# A two-helix minibinder for a Lentisphaerota pyrophosphokinase

The site on 2-amino-4-hydroxy-6-hydroxymethyldihydropteridine pyrophosphokinase from Lentisphaerota posed a mixed chemical problem. Long, flexible, positively charged arginines lay beside nonpolar valine and proline surfaces and exposed loop backbone, so a 69-residue binder had to accommodate all of these together. Structures and changes in binding were computed, and none was measured in the lab.

Target sequence: MTHTPNRVALGLGANLGDPPATFMRAVELLAAGGFEKAVLSPLYQTVPVECEPGAPPFCNAALTGDWPGGIAALLDLCQAIERQLGRPAAHLSRESRPIDIDILLAGERVVSSPRLRLPHPRLRRRLFVLIPLRDIAPDWPVPPGRQTVAALCERLLRRTPAPGAVIQPWPATRPPQDAASPPMA

Starting binder: MKQPKLYYEYYLEEMRLETEDYSKLIEKAIEAGNAKEVKRLMKLMEQDLKEITEDFAGWMIEKLKKEEQ

Here is the predicted structure of the unmutated complex.
């Protein structure tokens, strides 16, 4: 049914402001740039890795769709959206991410270049990638080979004690997160 | 032919990373004196490495046969 040569999967992450609103804006900008048939996964709250104590939790989601252009052009678009929705570089911190957009999969292609590695090199090791991606693309094979997203997610879960401690559904009414001011709510 | 050497190099890197991840978990279990967890993790590592290898080998054989056409 779906034309698989153009299908791609993206990972979304943010820990500042209102991540659900930021993700919806990113989907709009992707569509304006030619991304088609976007499907956004449920959103997840995840424990920030390598962050200062007290850092706000990350919001993570997966996004699938069709990209008819070249992968380099998709990377350019993703980076442009990160800049448009992000803060100036002077405020860039080790943990502050207005939005991070990663290309996870592009069909069954394996790419290794200075700009891009596909499948994303950490896809198999991150529940905050595999769980949302499983929600919307459980049967997609992850190259090299034919193991599916669902199978990889199960494999990682088997070796992860207490996965609910590191990833949970995003709460429906979470207030916006502010890195520049003390939070009011 | 789409770069079978690149796919093999990717497989080798995945095997290395998988072994490394398990080694860290097993070392922690050893330091904790948790023999049941050590045994469980070693069995899981064996199973996971076998699954990765068999999946890749089957796929690579198909890719190489396609090149001969």
């Amino acid at each position: 049914m779906t034309h698989t040569p153009n299908r791609v999967a993206l990972g979304l992450g943010a820990n500042l402001g209102d991540p659900p609103a930021t993700f919806m804006r990113a989907v709009e900008l992707l569509a304006a740039g030619g991304f088609e048939k976007a499907v956004l996964s449920p959103l997840y709250q995840t424990v920030p890795v390598e962050c200062e104590p007290g850092a706000p939790p990350f919001c993570n989601a997966a996004l699938t769709g069709d990209w008819p252009g070249g992968i380099a052009a998709l990377l350019d678009l993703c980076q442009a959206i990160e800049r448009q929705l992000g803060r100036p570089a002077a405020h860039l911190s080790r943990e502050s991410r207005p939005i991070d957009i990663d290309i996870l999969l592009a069909g069954e292609r394996v790419v290794s270049s200075p700009r891009l590695r596909l499948p994303h090199p950490r896809l198999r090791r991150r529940l905050f990638v595999l769980i949302p991606l499983r929600d919307i693309a459980p049967d997609w094979p992850v190259p090299p080979g034919r193991q599916t997203v669902a199978a990889l997610c199960e494999r990682l879960l088997r070796r992860t004690p207490a996965p609910g401690a590191v990833i949970q559904p995003w709460p429906a009414t979470r207030p916006p997160q502010d890195a520049a001011s003390p939070p009011m709510a | 032919m789409k770069q079978p050497k690149l796919y093999y190099e990717y497989y080798l890197e995945e095997m290395r990373l998988e072994t490394e991840d398990y080694s860290k978990l097993i070392e922690k279990a050893i330091e904790a004196g948790n023999a049941k967890e050590v045994k469980r993790l070693m069995k899981l590592m064996e199973q996971d490495l076998k699954e990765i290898t068999e999946d890749f080998a089957g796929w690579m054989i198909e890719k190489l046969k396609k090149e001969e056409q």

In the starting model, binder L6, Y7, Y10, F56 and W59 covered a patch around target V110, P119 and P144. Binder E14, E18, D21, D48 and E51 formed salt bridges among target R124, R125, R155, R158 and R159, while binder D55 hydrogen-bonded to the backbone of target R146 and Q147.

Each variant was built on, and compared with, the incumbent, meaning the best design so far. All substitutions were in the binder.

## 1. D55N/W59F

Under D55N/W59F, interaction with the target was predicted to be about unchanged. In helix 2, N55 lost the aspartate's hydrogen bonds to the backbone of target R146 and Q147, while F59 still covered target P144 and G145. Binder Y10 also switched backbone partners, from target P119 to V111 and L118, so compensation was possible. The starting design remained the incumbent.

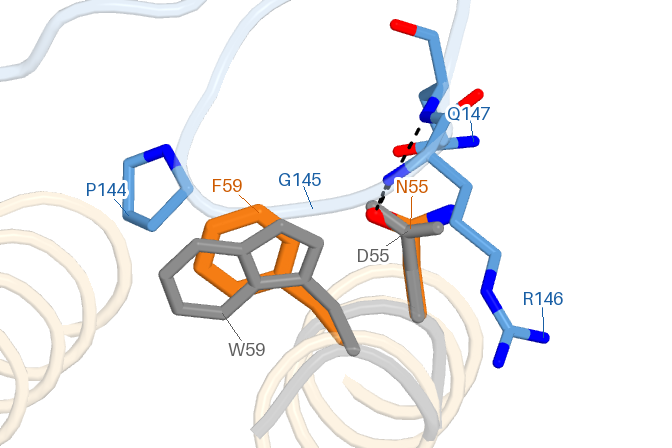
D55N/W59F beside target P144, G145, R146 and Q147, with old side chains in gray, new ones in orange and target residues in blue. Dashes in these pictures mark polar contacts in a single prediction; the text goes by what most predictions agree on, which may be fewer bonds.

## 2. L25V/D55Y

In L25V/D55Y, the modelled association was far weaker than in the incumbent. The shorter V25 in helix 1 only grazed target R159. Y55 touched target Q147 without the backbone hydrogen bonds, and binder F56 and W59 both left target P144. The bulky ring may have unseated helix 2, though the valine could have contributed. Neither was kept.

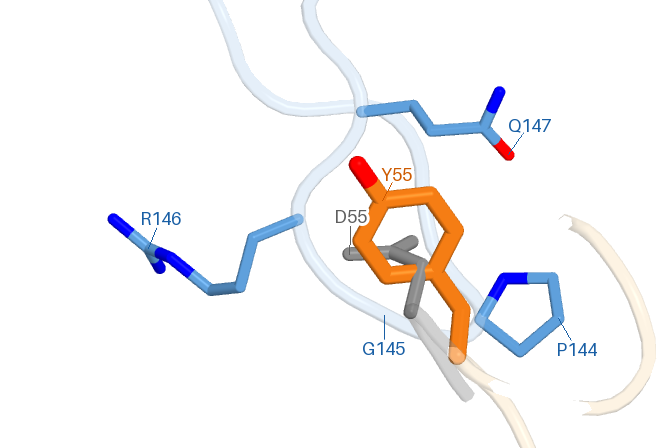
D55Y with target P144, G145, R146 and Q147.

## 3. Y22S

Y22S was predicted to be about as effective a binder as the incumbent. The helix 1 tyrosine had rested against target R159, and serine hydrogen-bonded to it instead. An arginine offers both packing surface and hydrogen-bond donors, so the exchange was plausibly even. Y22 stayed.

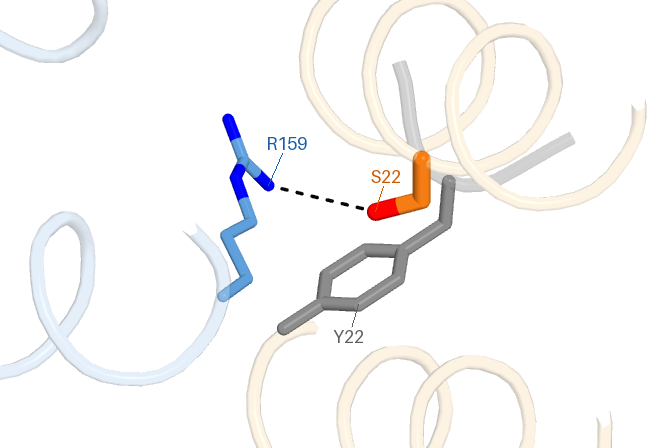
Y22S next to target R159.

## 4. Y11P/E14Y

For Y11P/E14Y, the computed verdict was a loss. In helix 1, P11 reached target P144, where tyrosine had made no lasting contact. Y14 lay against target R124 but gave up the salt bridges to R124 and R125, and binder Y7 left target V110 and P144. Either the lost charge or proline's tendency to distort helices could have been responsible. Both were dropped.

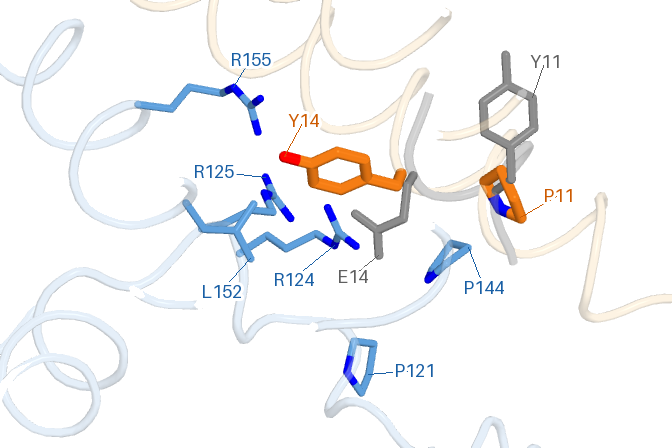
Y11P/E14Y among target P121, R124, R125, P144, L152 and R155.

## 5. Y7V/L44D

With Y7V/L44D introduced, predicted affinity fell sharply. V7 in helix 1 still touched target V110 and P144, though with a smaller side chain. In helix 2, D44 lost leucine's packing against target R158 and only brushed R159, forming no salt bridge. Binder D55 also lost its hydrogen bond to target Q147. Reduced nonpolar surface at either position may have mattered, and the pair was discarded.

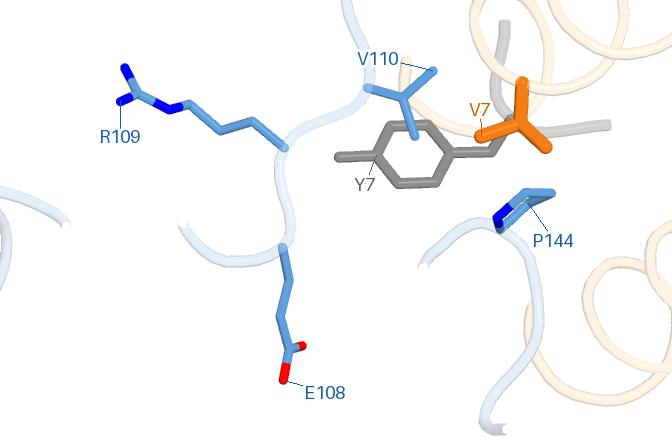
Y7V near target E108, R109, V110 and P144.

## 6. Y10V/D21G

If Y10V/D21G was made, the binder was expected to bind about equally well. In helix 1, V10 exchanged the tyrosine's contacts with target P119 for V110 while keeping P144. G21 gave up salt bridges to target R125 and R159. The contacts did not explain why these losses were tolerated. The incumbent stood.

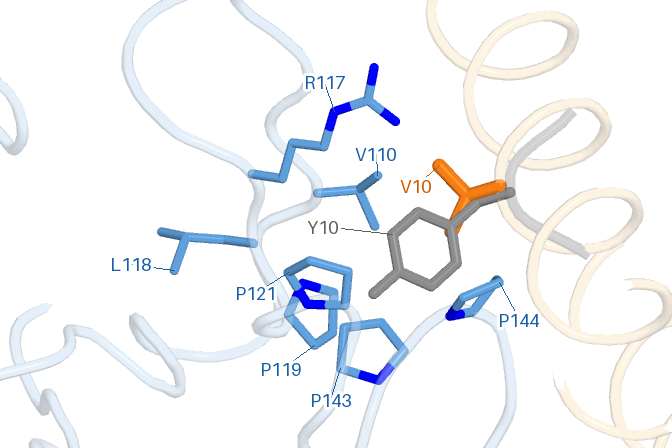
Y10V with target V110, R117, L118, P119, P121, P143 and P144.

## 7. E14Y/D55L

Under E14Y/D55L, the modelled interaction was disfavoured. Y14 met target P121 and R124 without salt bridges. L55, whose side chain cannot hydrogen-bond, lost the hold on the backbone of target R146 and Q147 and made only marginal contacts. The binder shifted on the target, perhaps because both helices had lost an acidic anchor. Neither substitution was retained.

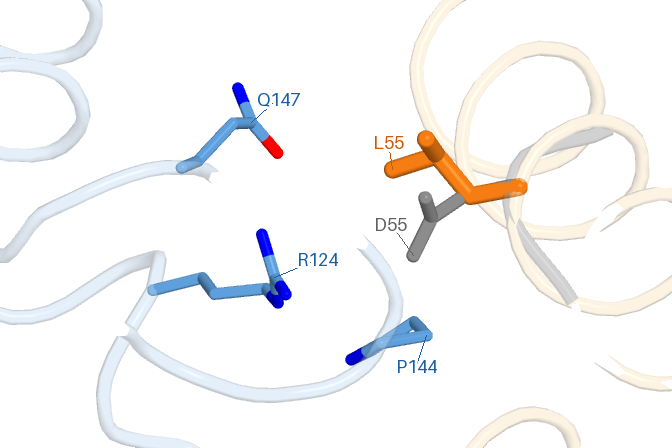
D55L near target R124, P144 and Q147, with the old binder laid onto the new pose.

## 8. E14D

In E14D, the predicted association was stronger than in the incumbent. Aspartate kept the salt bridges to target R124 and R125 and added a hydrogen bond, involving backbone, with R125. Binder E13 also paired with target R117. The same charge on a shorter side chain may have seated helix 1 better. This variant became the incumbent.

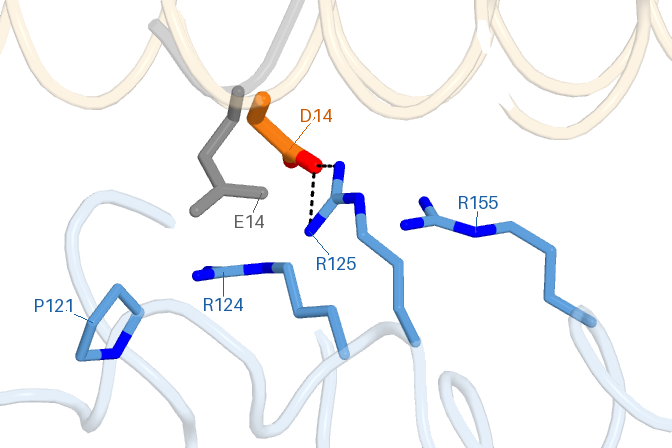
E14D among target P121, R124, R125 and R155.

## 9. Y10F/E67A

Y10F/E67A was a stronger binder in the computation. In the incumbent, Y10 had hydrogen-bonded to target R117 and the backbone of V111 and L118. F10 lost those bonds, kept its packing against V110, R117, P119 and P144, and added L118. Position 67, near the end of helix 2, had no lasting target contact in either form. A fully nonpolar ring plausibly suited the patch, but its effect was not isolated. Both were carried forward.

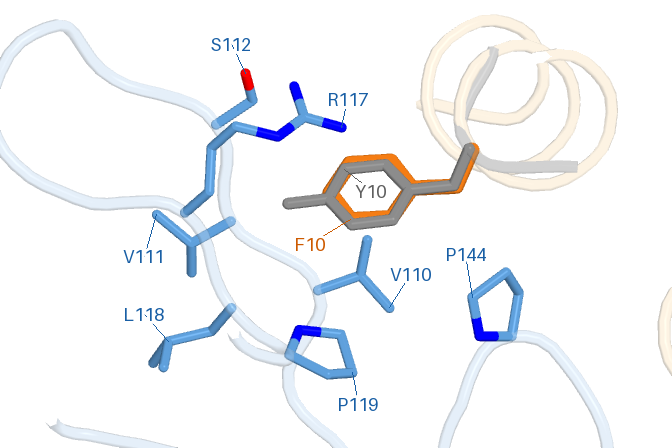
Y10F with target V110, V111, S112, R117, L118, P119 and P144.

## 10. I52V

For I52V, the predicted verdict was neutral. Isoleucine in helix 2 had leaned on target R155, whereas valine only skimmed R155 and Q147. Binder D14 and E18 also lost their salt bridges to target R125, suggesting that these pairings were dispensable. I52 stayed.

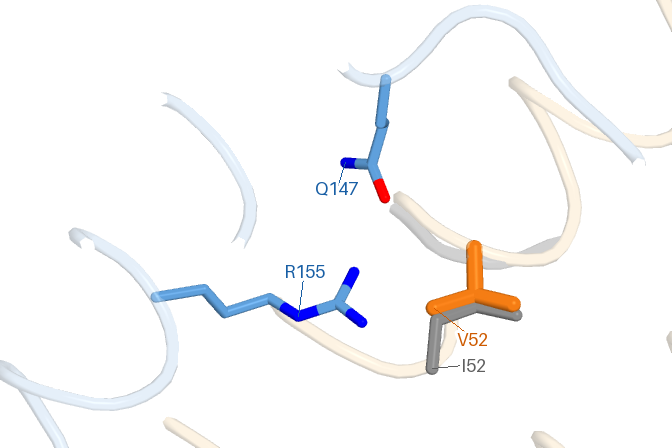
I52V beside target Q147 and R155.

## 11. L17V/W59I

With L17V/W59I introduced, computed affinity fell. V17 in helix 1 still touched target R125. I59 kept target G145 and R146 but lost P144, which tryptophan had covered. Aromatic rings pack well against proline, and F59 had preserved that contact in variant 1, so losing the ring was a plausible, unisolated cause. The incumbent was unchanged.

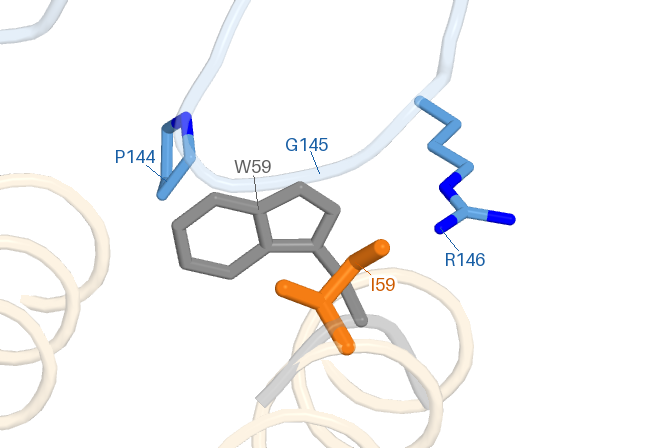
W59I with target P144, G145 and R146.

## 12. Y22L/L41Q

If Y22L/L41Q was made, the binder was predicted to bind worse. L22 still lay against target R159, and position 41 in helix 2 remained at that arginine's fringe. Binder D21 lost its salt bridge to R159 while D48 gained one, and binder E18 parted from target R155. Since serine had been tolerated at 22, loss of the ring alone seemed an insufficient explanation. Neither was kept.

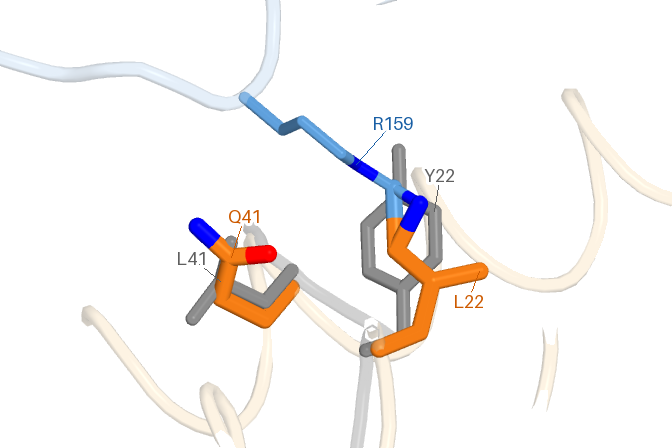
Y22L/L41Q around target R159.

## 13. F56I

Under F56I, the predicted interaction was strongly disfavoured. Isoleucine in helix 2 still touched target P144, but binder D55 lost packing against target R146 and binder D14 lost its salt bridge to target R125. These modest changes did not account for the size of the loss. The flat ring may have fitted the proline and supported neighbouring residues in a way a branched side chain could not. F56 stayed.

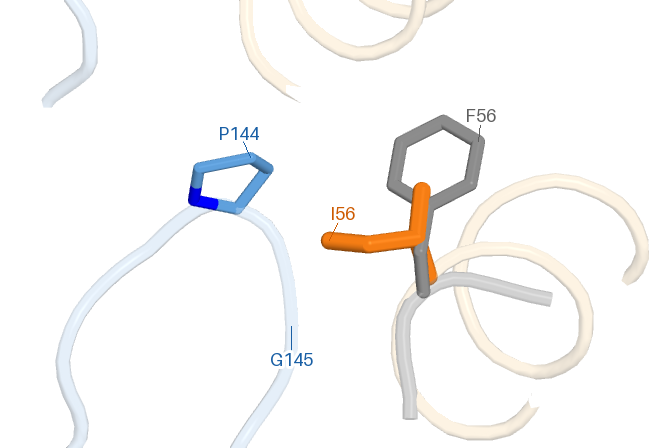
F56I next to target P144 and G145.

## 14. L17E

In L17E, the modelled association was about as strong as in the incumbent. Glutamate lay along target R125 as leucine had, without forming a salt bridge, while binder D14 and E18 lost theirs to that arginine. The added charge apparently brought no net benefit and was not adopted.

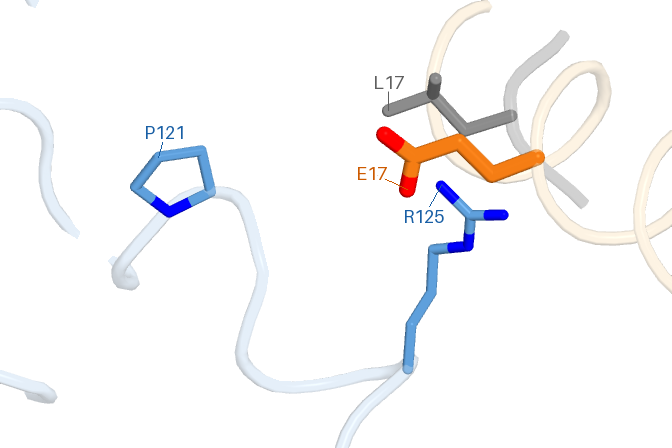
L17E near target P121 and R125.

## 15. D55N

D55N alone was predicted to be a weaker binder. Asparagine kept the hydrogen bond to the backbone of target R146 but lost the one to Q147, along with packing against R146. A carboxylate probably suited this loop better, since both its oxygens can accept hydrogen bonds. In variant 1, W59F or the different background may have masked the cost. D55 was retained.

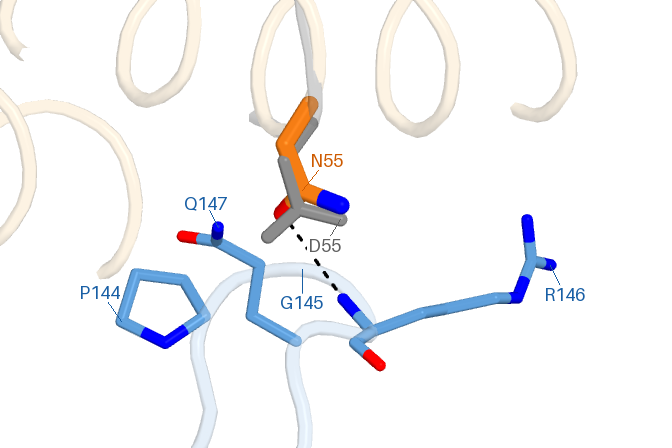
D55N with target P144, G145, R146 and Q147.

## 16. L17N/M45L

For L17N/M45L, the computed verdict was a gain. N17 kept contact with target R125 and added a hydrogen bond that neither valine nor glutamate had made. Binder D14 and E18 lost their salt bridges to R125, but D14 now lay against target R124 and E18 against R155 and R159. Position 45 in helix 2 had no lasting target contact before or after, although an internal effect could not be excluded. The pair became the incumbent.

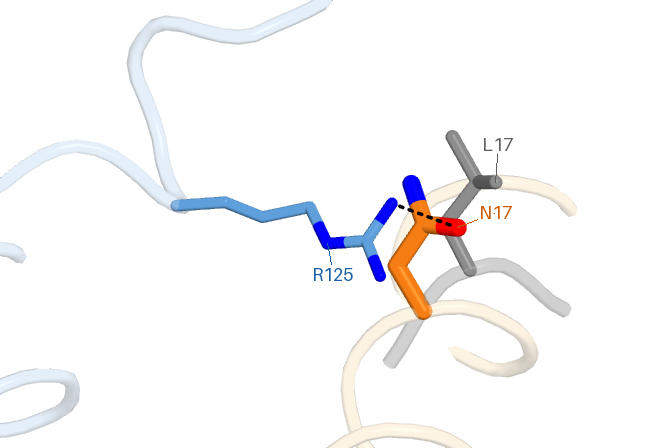
L17N beside target R125.

## 17. E20Q

With E20Q introduced, predicted affinity held roughly steady. In helix 1, a salt bridge to target R125 became a hydrogen bond. Charge at this position seemed optional, perhaps because binder D21 lay close by. E20 stayed.

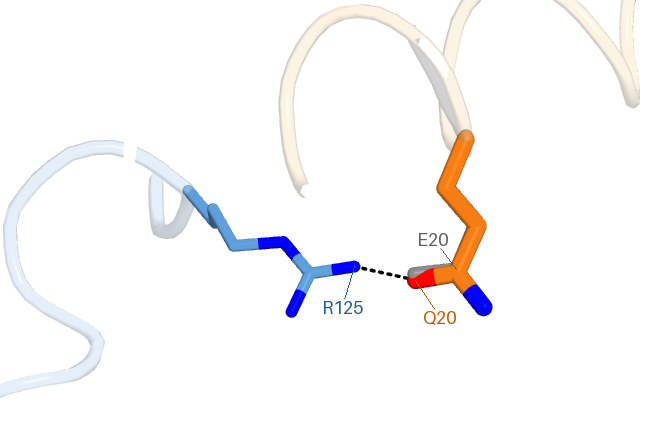
E20Q next to target R125.

## The resulting design

Variant 16 was the best overall, carrying Y10F/E14D/L17N/M45L/E67A. It was predicted to bind far better than the starting design, with a confidently modelled interface.

Final binder: MKQPKLYYEFYLEDMRNETEDYSKLIEKAIEAGNAKEVKRLMKLLEQDLKEITEDFAGWMIEKLKKAEQ

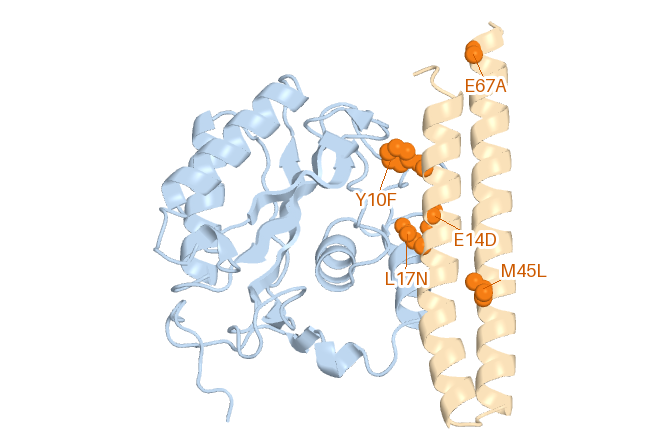
The whole final complex, with the target in pale blue, the binder in pale orange and side chains differing from the start as orange spheres.

## What the target wanted

The predictions favoured aromatic cover for the nonpolar patch. Binder F56 and W59 lay over target P144, with the clearest evidence for F56. Binder F10 spanned target V110, R117, L118, P119 and P144, supported by L6 and Y7 at V110, although valine at 10 had been tolerated in a paired variant.

They also favoured short acids at two binder positions: D55 against the backbone of target R146 and Q147, and D14, which ended up bridging target R124 and R155. Binder E13, E18, E20, D21, D48 and E51 supplied further salt bridges, and the polar N17 met target R125, though its benefit was never separated from M45L. Positions 20, 22 and 52 each tolerated a substitution.

The changes to avoid, on these predictions, were isoleucine at 56 and replacement of D55. Paired variants also cautioned against tyrosine at 14, proline at 11, aspartate at 44 and loss of the rings at 7 or 59. Despite the many arginines, simply adding an acid brought no predicted gain, suggesting that placement mattered more than total charge.